# Swapping residues in a nanobody against a TGS domain-containing protein

The target is a TGS domain-containing protein from a Dehalococcoidales bacterium.

Target sequence: MELTQLDDDAAEGFRAEFGITEPGLDRIIKLSYELLGLISFFTIASDEVKAWSIPKGTDALKAAGKIHSDMERGFIRAEVISYNDMVKCGSLSEAHKKGLLRLEGKSYIVQDGDVITFLFNV

Starting nanobody, numbered sequentially rather than by an antibody scheme: QVQLVESGGGLVQAGGSLRLSCAASGSPLSKYAMGWYRQAPGKQRDFLAVISTTGVTDYADSVKGRFTISRDNAKNTAYLQMNSLKVEDTAVYYCAALRTLNNKPSYWGQGTQVTVSS

The predicted pose of the binder on its target:
Amino acid sequence: MELTQLDDDAAEGFRAEFGITEPGLDRIIKLSYELLGLISFFTIASDEVKAWSIPKGTDALKAAGKIHSDMERGFIRAEVISYNDMVKCGSLSEAHKKGLLRLEGKSYIVQDGDVITFLFNV
Amino acid sequence: QVQLVESGGGLVQAGGSLRLSCAASGSPLSKYAMGWYRQAPGKQRDFLAVISTTGVTDYADSVKGRFTISRDNAKNTAYLQMNSLKVEDTAVYYCAALRTLNNKPSYWGQGTQVTVSS
């Protein structure tokens, strides 16, 4: 099974939660991930949502390295909001206004559904 | 292209304060997380403080409580307020516009010298 296909499905499920597609997709993806010992985190860049599969228990430093070695090498902080807080707010704009974004260090253990912007410098 | 110019450095007595400025041109600072670093002679460049595009801040333990990073996007400028300065704070201070996911280059200022005398 290719993790790229699971990541694409997870990103579509994330978009469905804040927009429109099939309202049950994220549950099926969750069950598949639990069987594989995986979690998803999301990045939003420009207008694109991407999902990334990592083993449960992965820290933010290693999660950045999943995306690119430069992000791991130059890691500074991860700006994080949980999936639950995103769902409660309904939009990134509202989450920002409520101060729900936080900065986490290298050893933060990434949680399933986290939306992360990595800050790095090389 | 973003160009960054630091100012506000100088000589100050221990216990004193300085405010560093980082003026940007070529692109709005609102697009970047901003960081401050310092480099003492013979040492590696150390991270000090970061402010995200959304205004969330964090600090290295060595300066937490004494330094405050801020930004004024209307003036296209980031700041580092440094209080309770110690001799070990003597260094060249750099601001940086930090990278995120999109393969944009990091940008650095030229640095400004801060010297703290006892």

All structures and outcomes here are computed predictions, not measurements.

## Val50 to Phe, Arg99 to Tyr

Problem: Binder Val50 (CDR2) grazes target Ile76, while Arg99 (CDR3) pairs backbones with target Phe120. Do these swaps leave predicted binding unchanged?

Solution: No, it falls sharply, and no reliable pose emerges. Either new ring might crowd the interface.

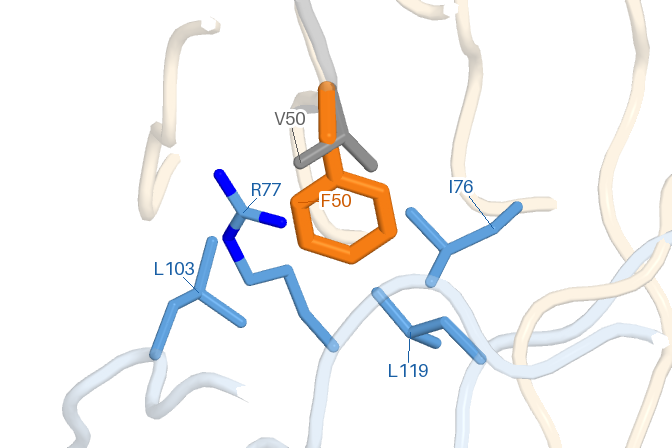
Val50 to Phe overlaid on the earlier pose, with the old side chain gray, the new orange, and target Ile76, Arg77, Leu103 and Leu119 blue. The close-ups each come from a single predicted structure, whose polar contacts are dashed; the text follows the consensus of the predictions, so the two can differ.

## Thr54 to His

Problem: In CDR2, Thr54 hydrogen-bonds to target Glu79 and His96 and touches Leu101. With His here, does predicted binding go down?

Solution: No, it rises, and this mutant becomes the working design. His keeps the Glu79 bond and meets target Leu92 and Leu101, probably adding packing with its ring.

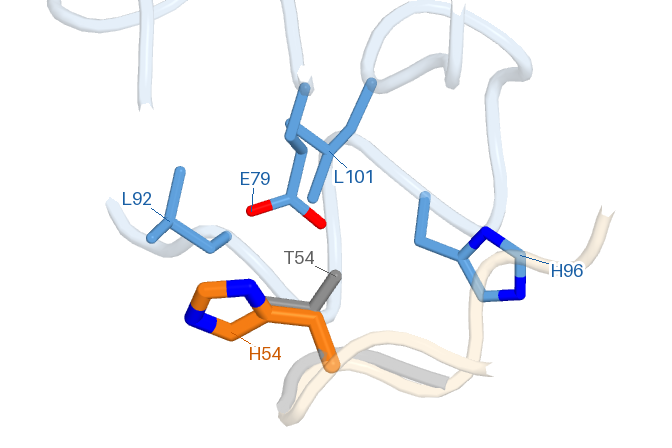
Thr54 to His, with target Glu79, Leu92, His96 and Leu101.

## Arg99 to Tyr

Problem: Arg99 rests against target Phe120 and Val122. Tyr alone: keep or toss?

Solution: Toss; predicted binding worsens greatly, with no dependable pose. A rigid ring may not fit where flexible Arg does, and this swap could account for the first mutant's loss.

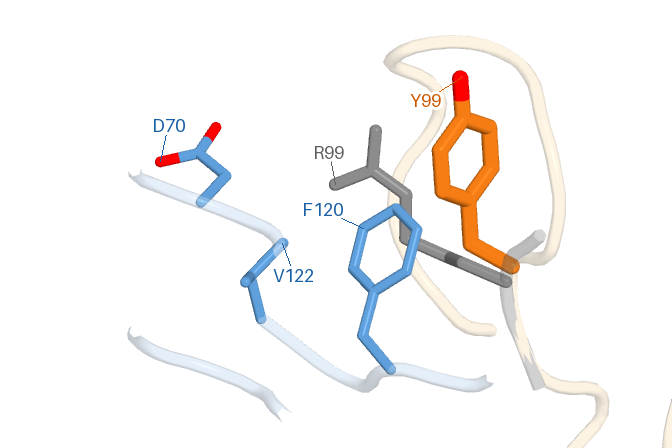
Arg99 to Tyr, with target Asp70, Phe120 and Val122.

## His54 to Glu

Problem: His54 hydrogen-bonds to target Glu79. Does Glu leave modelled binding unchanged?

Solution: No, it goes down. Packing on target Leu92 and Leu101 survives, but the bond disappears, and the two carboxylates probably repel.

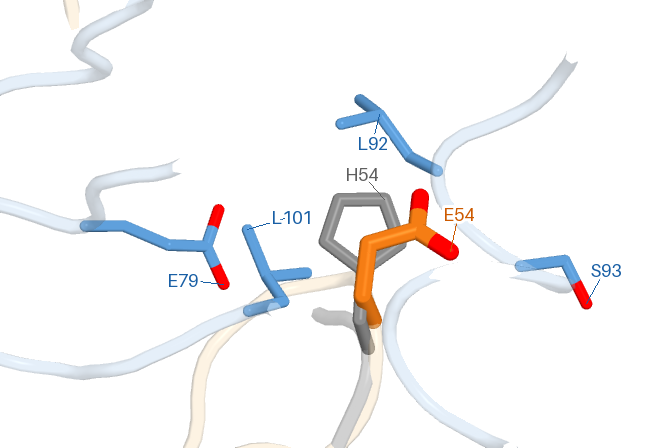
His54 to Glu, with target Glu79, Leu92 and Leu101.

## Val50 to Ile, Tyr59 to His

Problem: Val50 touches target Ile76, and Tyr59 makes a backbone hydrogen bond with target Arg77. Do these CDR2 swaps lower predicted binding?

Solution: Yes, it drops. Ile adds contacts with target Arg77 and Leu119, but His59 lacks the bond, which may outweigh the extra packing.

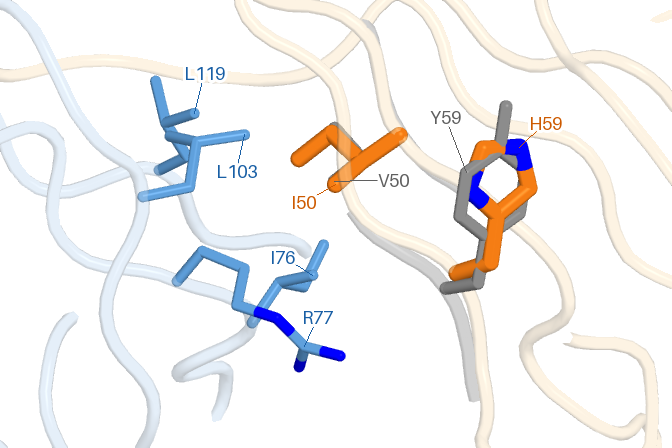
Val50 to Ile and Tyr59 to His, with target Ile76, Arg77 and Leu119.

## Arg99 to Met, Thr100 to Gln

Problem: Arg99 pairs backbones with target Phe120, and Thr100 lies against target Thr117. Keep or toss these CDR3 swaps?

Solution: Toss; predicted binding is far weaker. Gln reaches target Leu119 too, but the Phe120 bond is gone, suggesting that the pair displaces the loop.

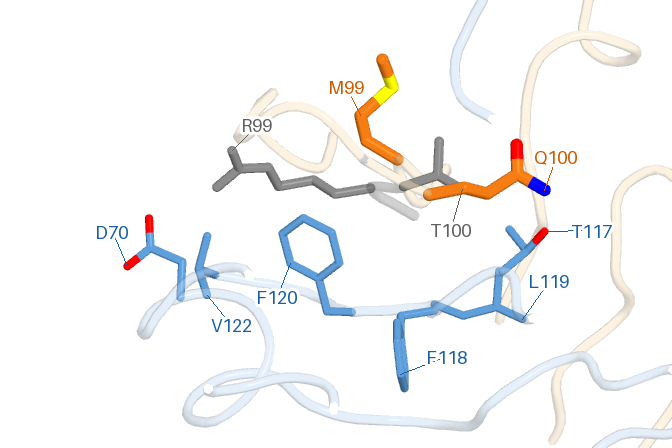
Arg99 to Met and Thr100 to Gln, with target Thr117, Leu119 and Phe120.

## Asp58 to Tyr, Thr100 to Gly

Problem: Asp58 (CDR2) forms a salt bridge with target Arg77, and Thr100 touches target Thr117. Is predicted binding unchanged in this mutant?

Solution: No, it plunges, leaving no trustworthy pose. Losing the charge pair is a plausible cause, though Gly might also loosen CDR3.

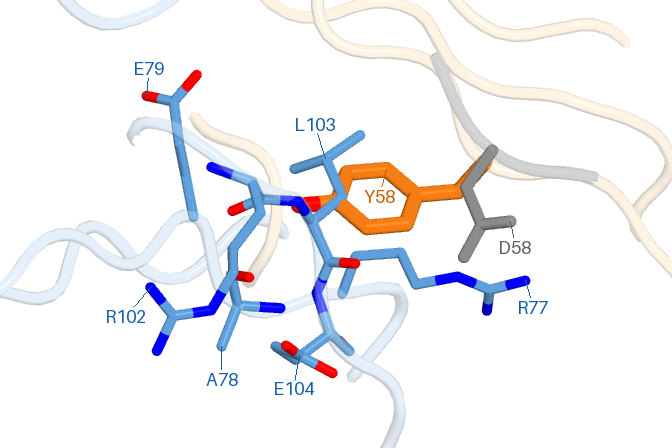
Asp58 to Tyr overlaid on the earlier pose, with target Arg77 and Leu103.

## Arg99 to Gly

Problem: Arg99 packs against target Phe120 and Val122. Without its side chain, does predicted binding go down?

Solution: No, it holds about steady, and the working design keeps Arg. Gly retains the backbone bond while binder Lys104 settles against Phe120, so the Arg side chain seems dispensable.

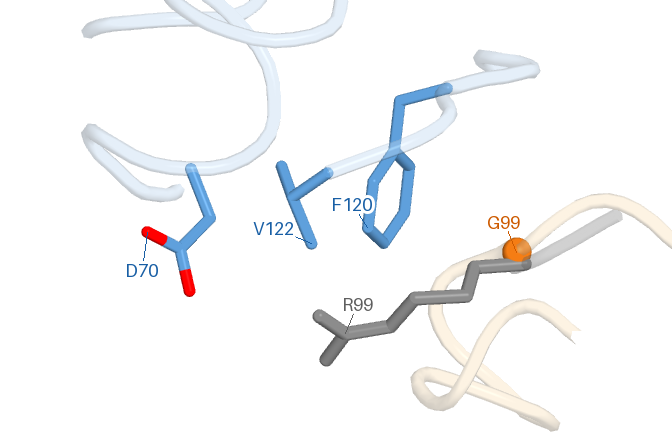
Arg99 to Gly, with target Asp70, Phe120 and Val122.

## Val56 to Thr, Asp58 to Gln

Problem: In CDR2, Val56 nestles among target His96, Leu101, Arg102 and Leu103, while Asp58 pairs with target Arg77. Keep or toss?

Solution: Toss; predicted binding collapses, with no credible pose. Thr brings a hydroxyl to a largely greasy patch and Gln removes a charge; either could be responsible.

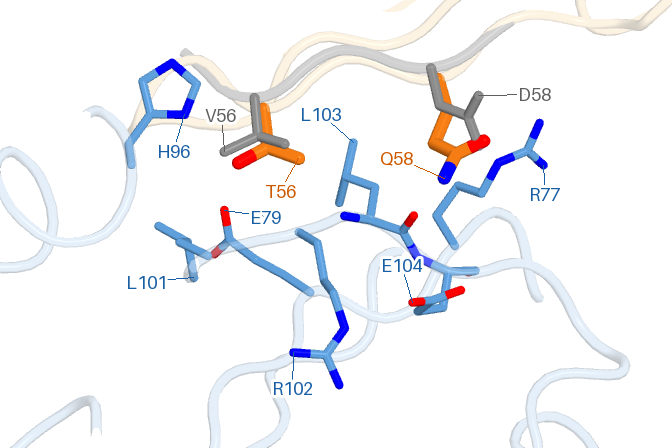
Val56 to Thr and Asp58 to Gln overlaid on the earlier pose, with target Arg77, Leu101 and Leu103.

## Asn102 to Ser

Problem: Asn102 (CDR3) leans on target Ala45. Does Ser leave predicted binding unchanged?

Solution: Yes, roughly, and Asn stays. Ser only brushes target Ala45 and Ser46, so that packing apparently contributes little.

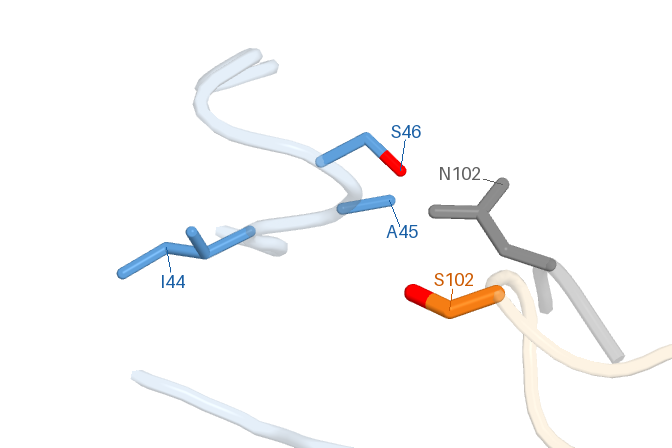
Asn102 to Ser, with target Ala45 and Ser46.

## Val56 to Tyr, Thr100 to Val

Problem: Val56 sits against target Leu101 and Leu103, and Thr100 against target Thr117. With these swaps, does predicted binding go down?

Solution: Yes, steeply, and the pose becomes uncertain. Val resembles Thr in size, making bulky Tyr the likelier cause, though neither is tested alone.

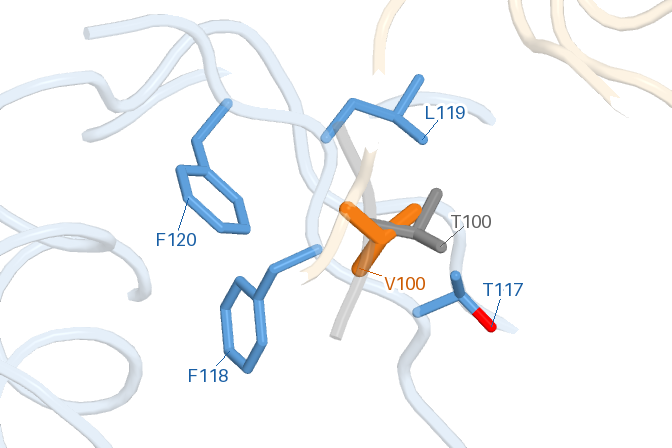
Thr100 to Val overlaid on the earlier pose, with target Thr117, Phe118, Leu119 and Phe120.

## Tyr59 to Asp, Leu98 to Tyr

Problem: Tyr59 hydrogen-bonds to target Arg77, and Leu98 (CDR3) contacts target Ile76 and Asn121. Keep or toss this pair?

Solution: Toss; predicted binding is much worse, with no reliable pose. Tyr98 may be too large, or Asp59 may unsettle CDR2.

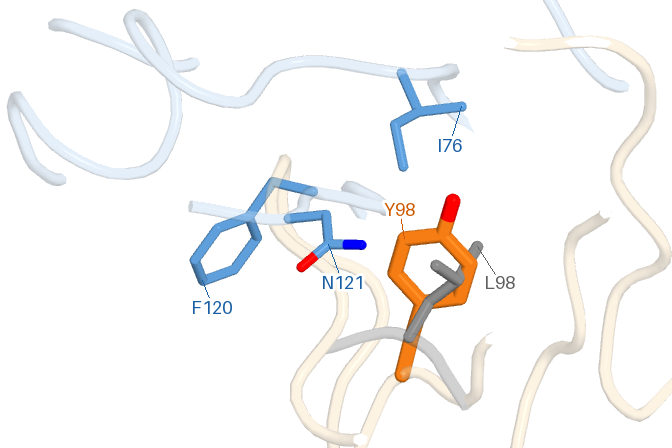
Leu98 to Tyr overlaid on the earlier pose, with target Ile76, Phe120 and Asn121.

## Arg99 to Ala, Thr100 to Ser

Problem: Arg99 contacts target Phe120 and Val122, and Thr100 target Thr117. Does trimming both leave predicted binding unchanged?

Solution: No, it goes up, giving a new working design. Ala keeps the Phe120 backbone bond, while Ser makes little contact. Binder Asn102 and Ser106 gain bonds to the backbones of target Ser46 and Val122, and Lys104 meets Phe120. Together, the smaller residues may let CDR3 seat better.

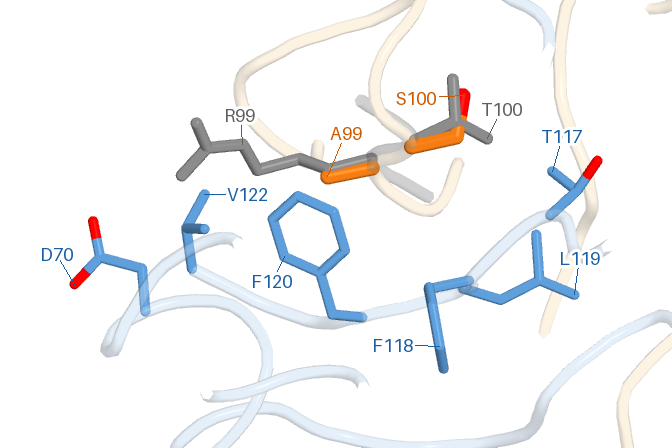
Arg99 to Ala and Thr100 to Ser, with target Thr117, Phe120 and Val122.

## His54 to Leu, Ala99 to Gly

Problem: His54 bonds to target Glu79, and Ala99 packs against target Phe120. Do these swaps reduce predicted binding?

Solution: Yes, it drops. Leu touches target Leu92, His96 and Leu101, but its side chain cannot bond to Glu79. Gly keeps its backbone bond yet gives up packing. Both losses may matter.

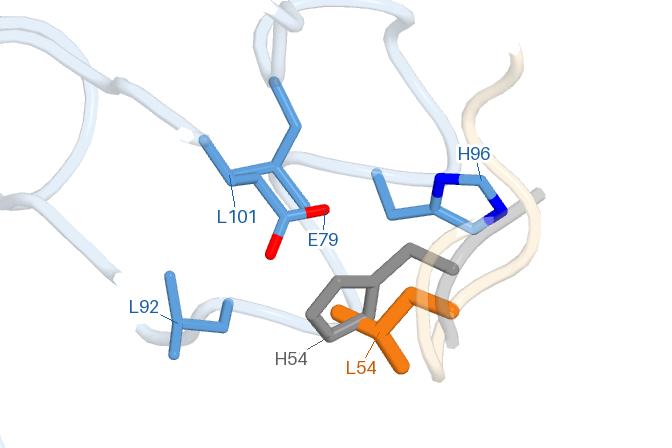
His54 to Leu, with target Glu79, Leu92, His96 and Leu101.

## His54 to Lys

Problem: His54 bonds to target Glu79 beside His96 and Leu101. Positively charged Lys: keep or toss?

Solution: Toss; predicted binding falls drastically, and no convincing pose remains. The contacts do not explain this, but a long, charged chain may fit poorly despite the nearby acid.

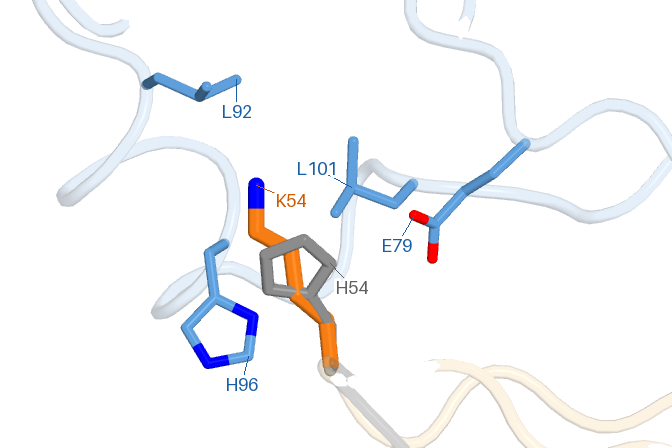
His54 to Lys overlaid on the earlier pose, with target Glu79, Leu92, His96 and Leu101.

## Lys104 to Phe, Pro105 to Asn

Problem: In CDR3, Lys104 touches target Phe120, and Pro105 grazes target Val122. Do these swaps leave predicted binding unchanged?

Solution: No, it improves, and both enter the working design. Phe packs against target His68, Asp70, Met71 and Phe120, while Asn stays peripheral. Covering this partly hydrophobic patch probably helps, though removing Pro could also contribute.

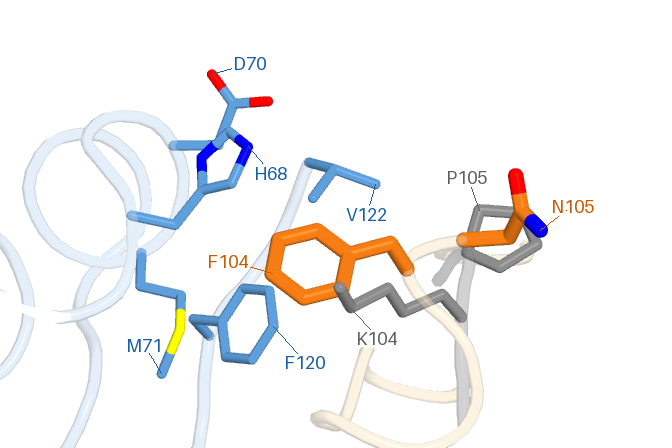
Lys104 to Phe and Pro105 to Asn, with target His68, Asp70, Met71, Phe120 and Val122.

## Ser52 to Thr, Phe104 to Pro

Problem: Ser52 (CDR2) bonds to target Glu79, and Phe104 covers target Met71 and Phe120. Does predicted binding go down in this mutant?

Solution: Yes, it declines. Thr keeps the bond, but Pro hardly reaches the target, and binder Tyr59 loses its bond to target Arg77. The missing aromatic packing is a likely contributor.

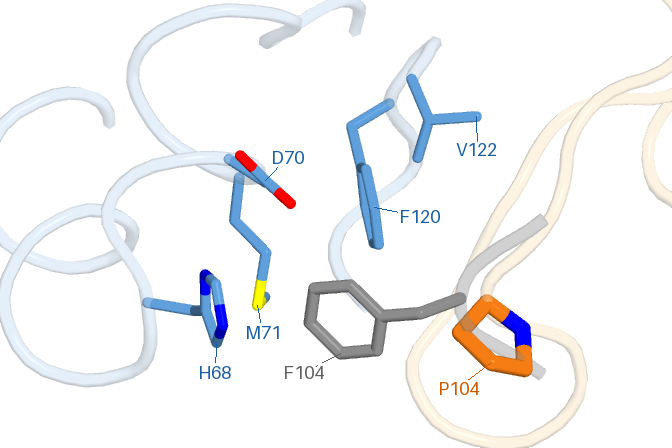
Phe104 to Pro, with target His68, Asp70, Met71 and Phe120.

## Leu98 to Tyr, Ser106 to Phe

Problem: Leu98 touches target Ile76, and Ser106 hydrogen-bonds to target Asn121 and Val122. Keep or toss these CDR3 swaps?

Solution: Toss; predicted binding worsens severely, with no dependable pose. Phe lacks the bonding hydroxyl, and either ring may crowd the site.

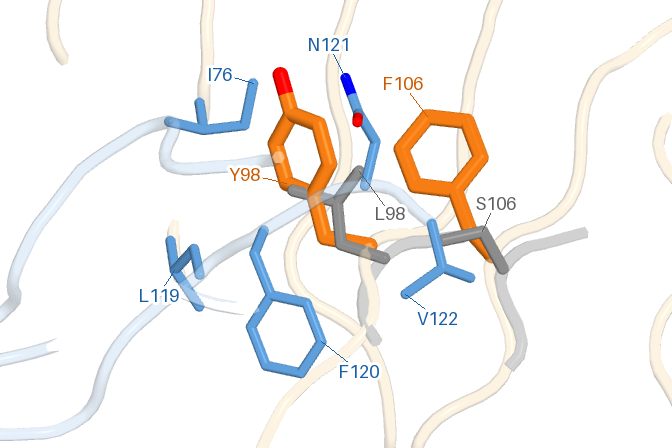
Leu98 to Tyr and Ser106 to Phe, with target Ile76, Asn121 and Val122.

## His54 to Asn, Asn105 to Asp

Problem: His54 bonds to target Glu79 and His96, while Asn105 skims target Val122. Is predicted binding unchanged by these swaps?

Solution: Yes, about the same, so the working design stands. Asn54 preserves both bonds, apparently substituting for His, and Asp105 remains peripheral.

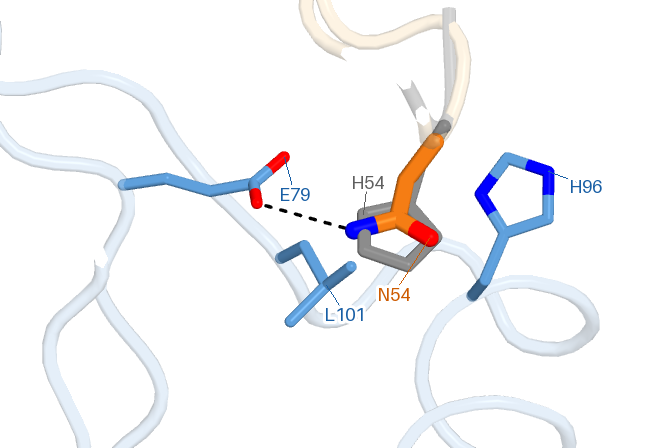
His54 to Asn, with target Glu79, His96 and Leu101.

## What this target wants from a binder

The best design carries His54, Ala99, Ser100, Phe104 and Asn105. It has a confidently modelled interface and is predicted to bind far better than the starting nanobody.

Final sequence: QVQLVESGGGLVQAGGSLRLSCAASGSPLSKYAMGWYRQAPGKQRDFLAVISTHGVTDYADSVKGRFTISRDNAKNTAYLQMNSLKVEDTAVYYCAALASLNNFNSYWGQGTQVTVSS

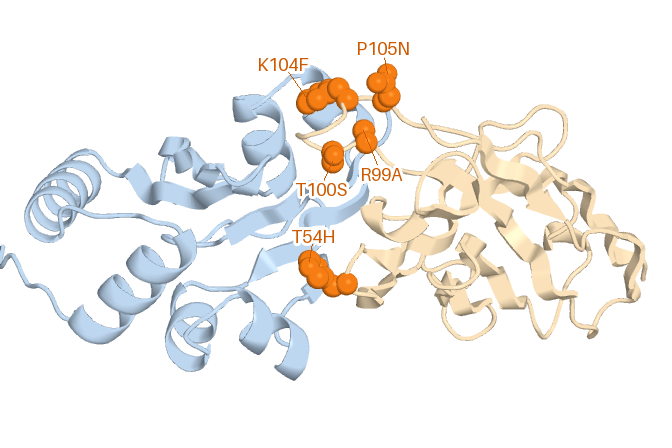
The final complex, with the target pale blue, the binder pale orange and the changed side chains as orange spheres.

In CDR2, the predictions favor hydrogen-bond donors facing target Glu79: Ser at 52 and His, or possibly Asn, at 54. They also favor retaining compact, hydrophobic Val56 against target Leu101 and Leu103, and both Asp58 and Tyr59 beside target Arg77, though these three are only ever changed in double mutants.

In CDR3, they favor Leu98 against target Ile76, and small residues at 99 and 100 that preserve the backbone bond to target Phe120. An aromatic ring at 104 suits the patch around target Met71 and Phe120, and Ser106 supplies a hydroxyl near target Asn121 and Val122.

The predictions argue against Glu or Lys at 54 and Tyr at 99. Less certainly, they disfavor Leu at 54, losing the negative charge at 58, and large rings at 50, 56, 98 or 106.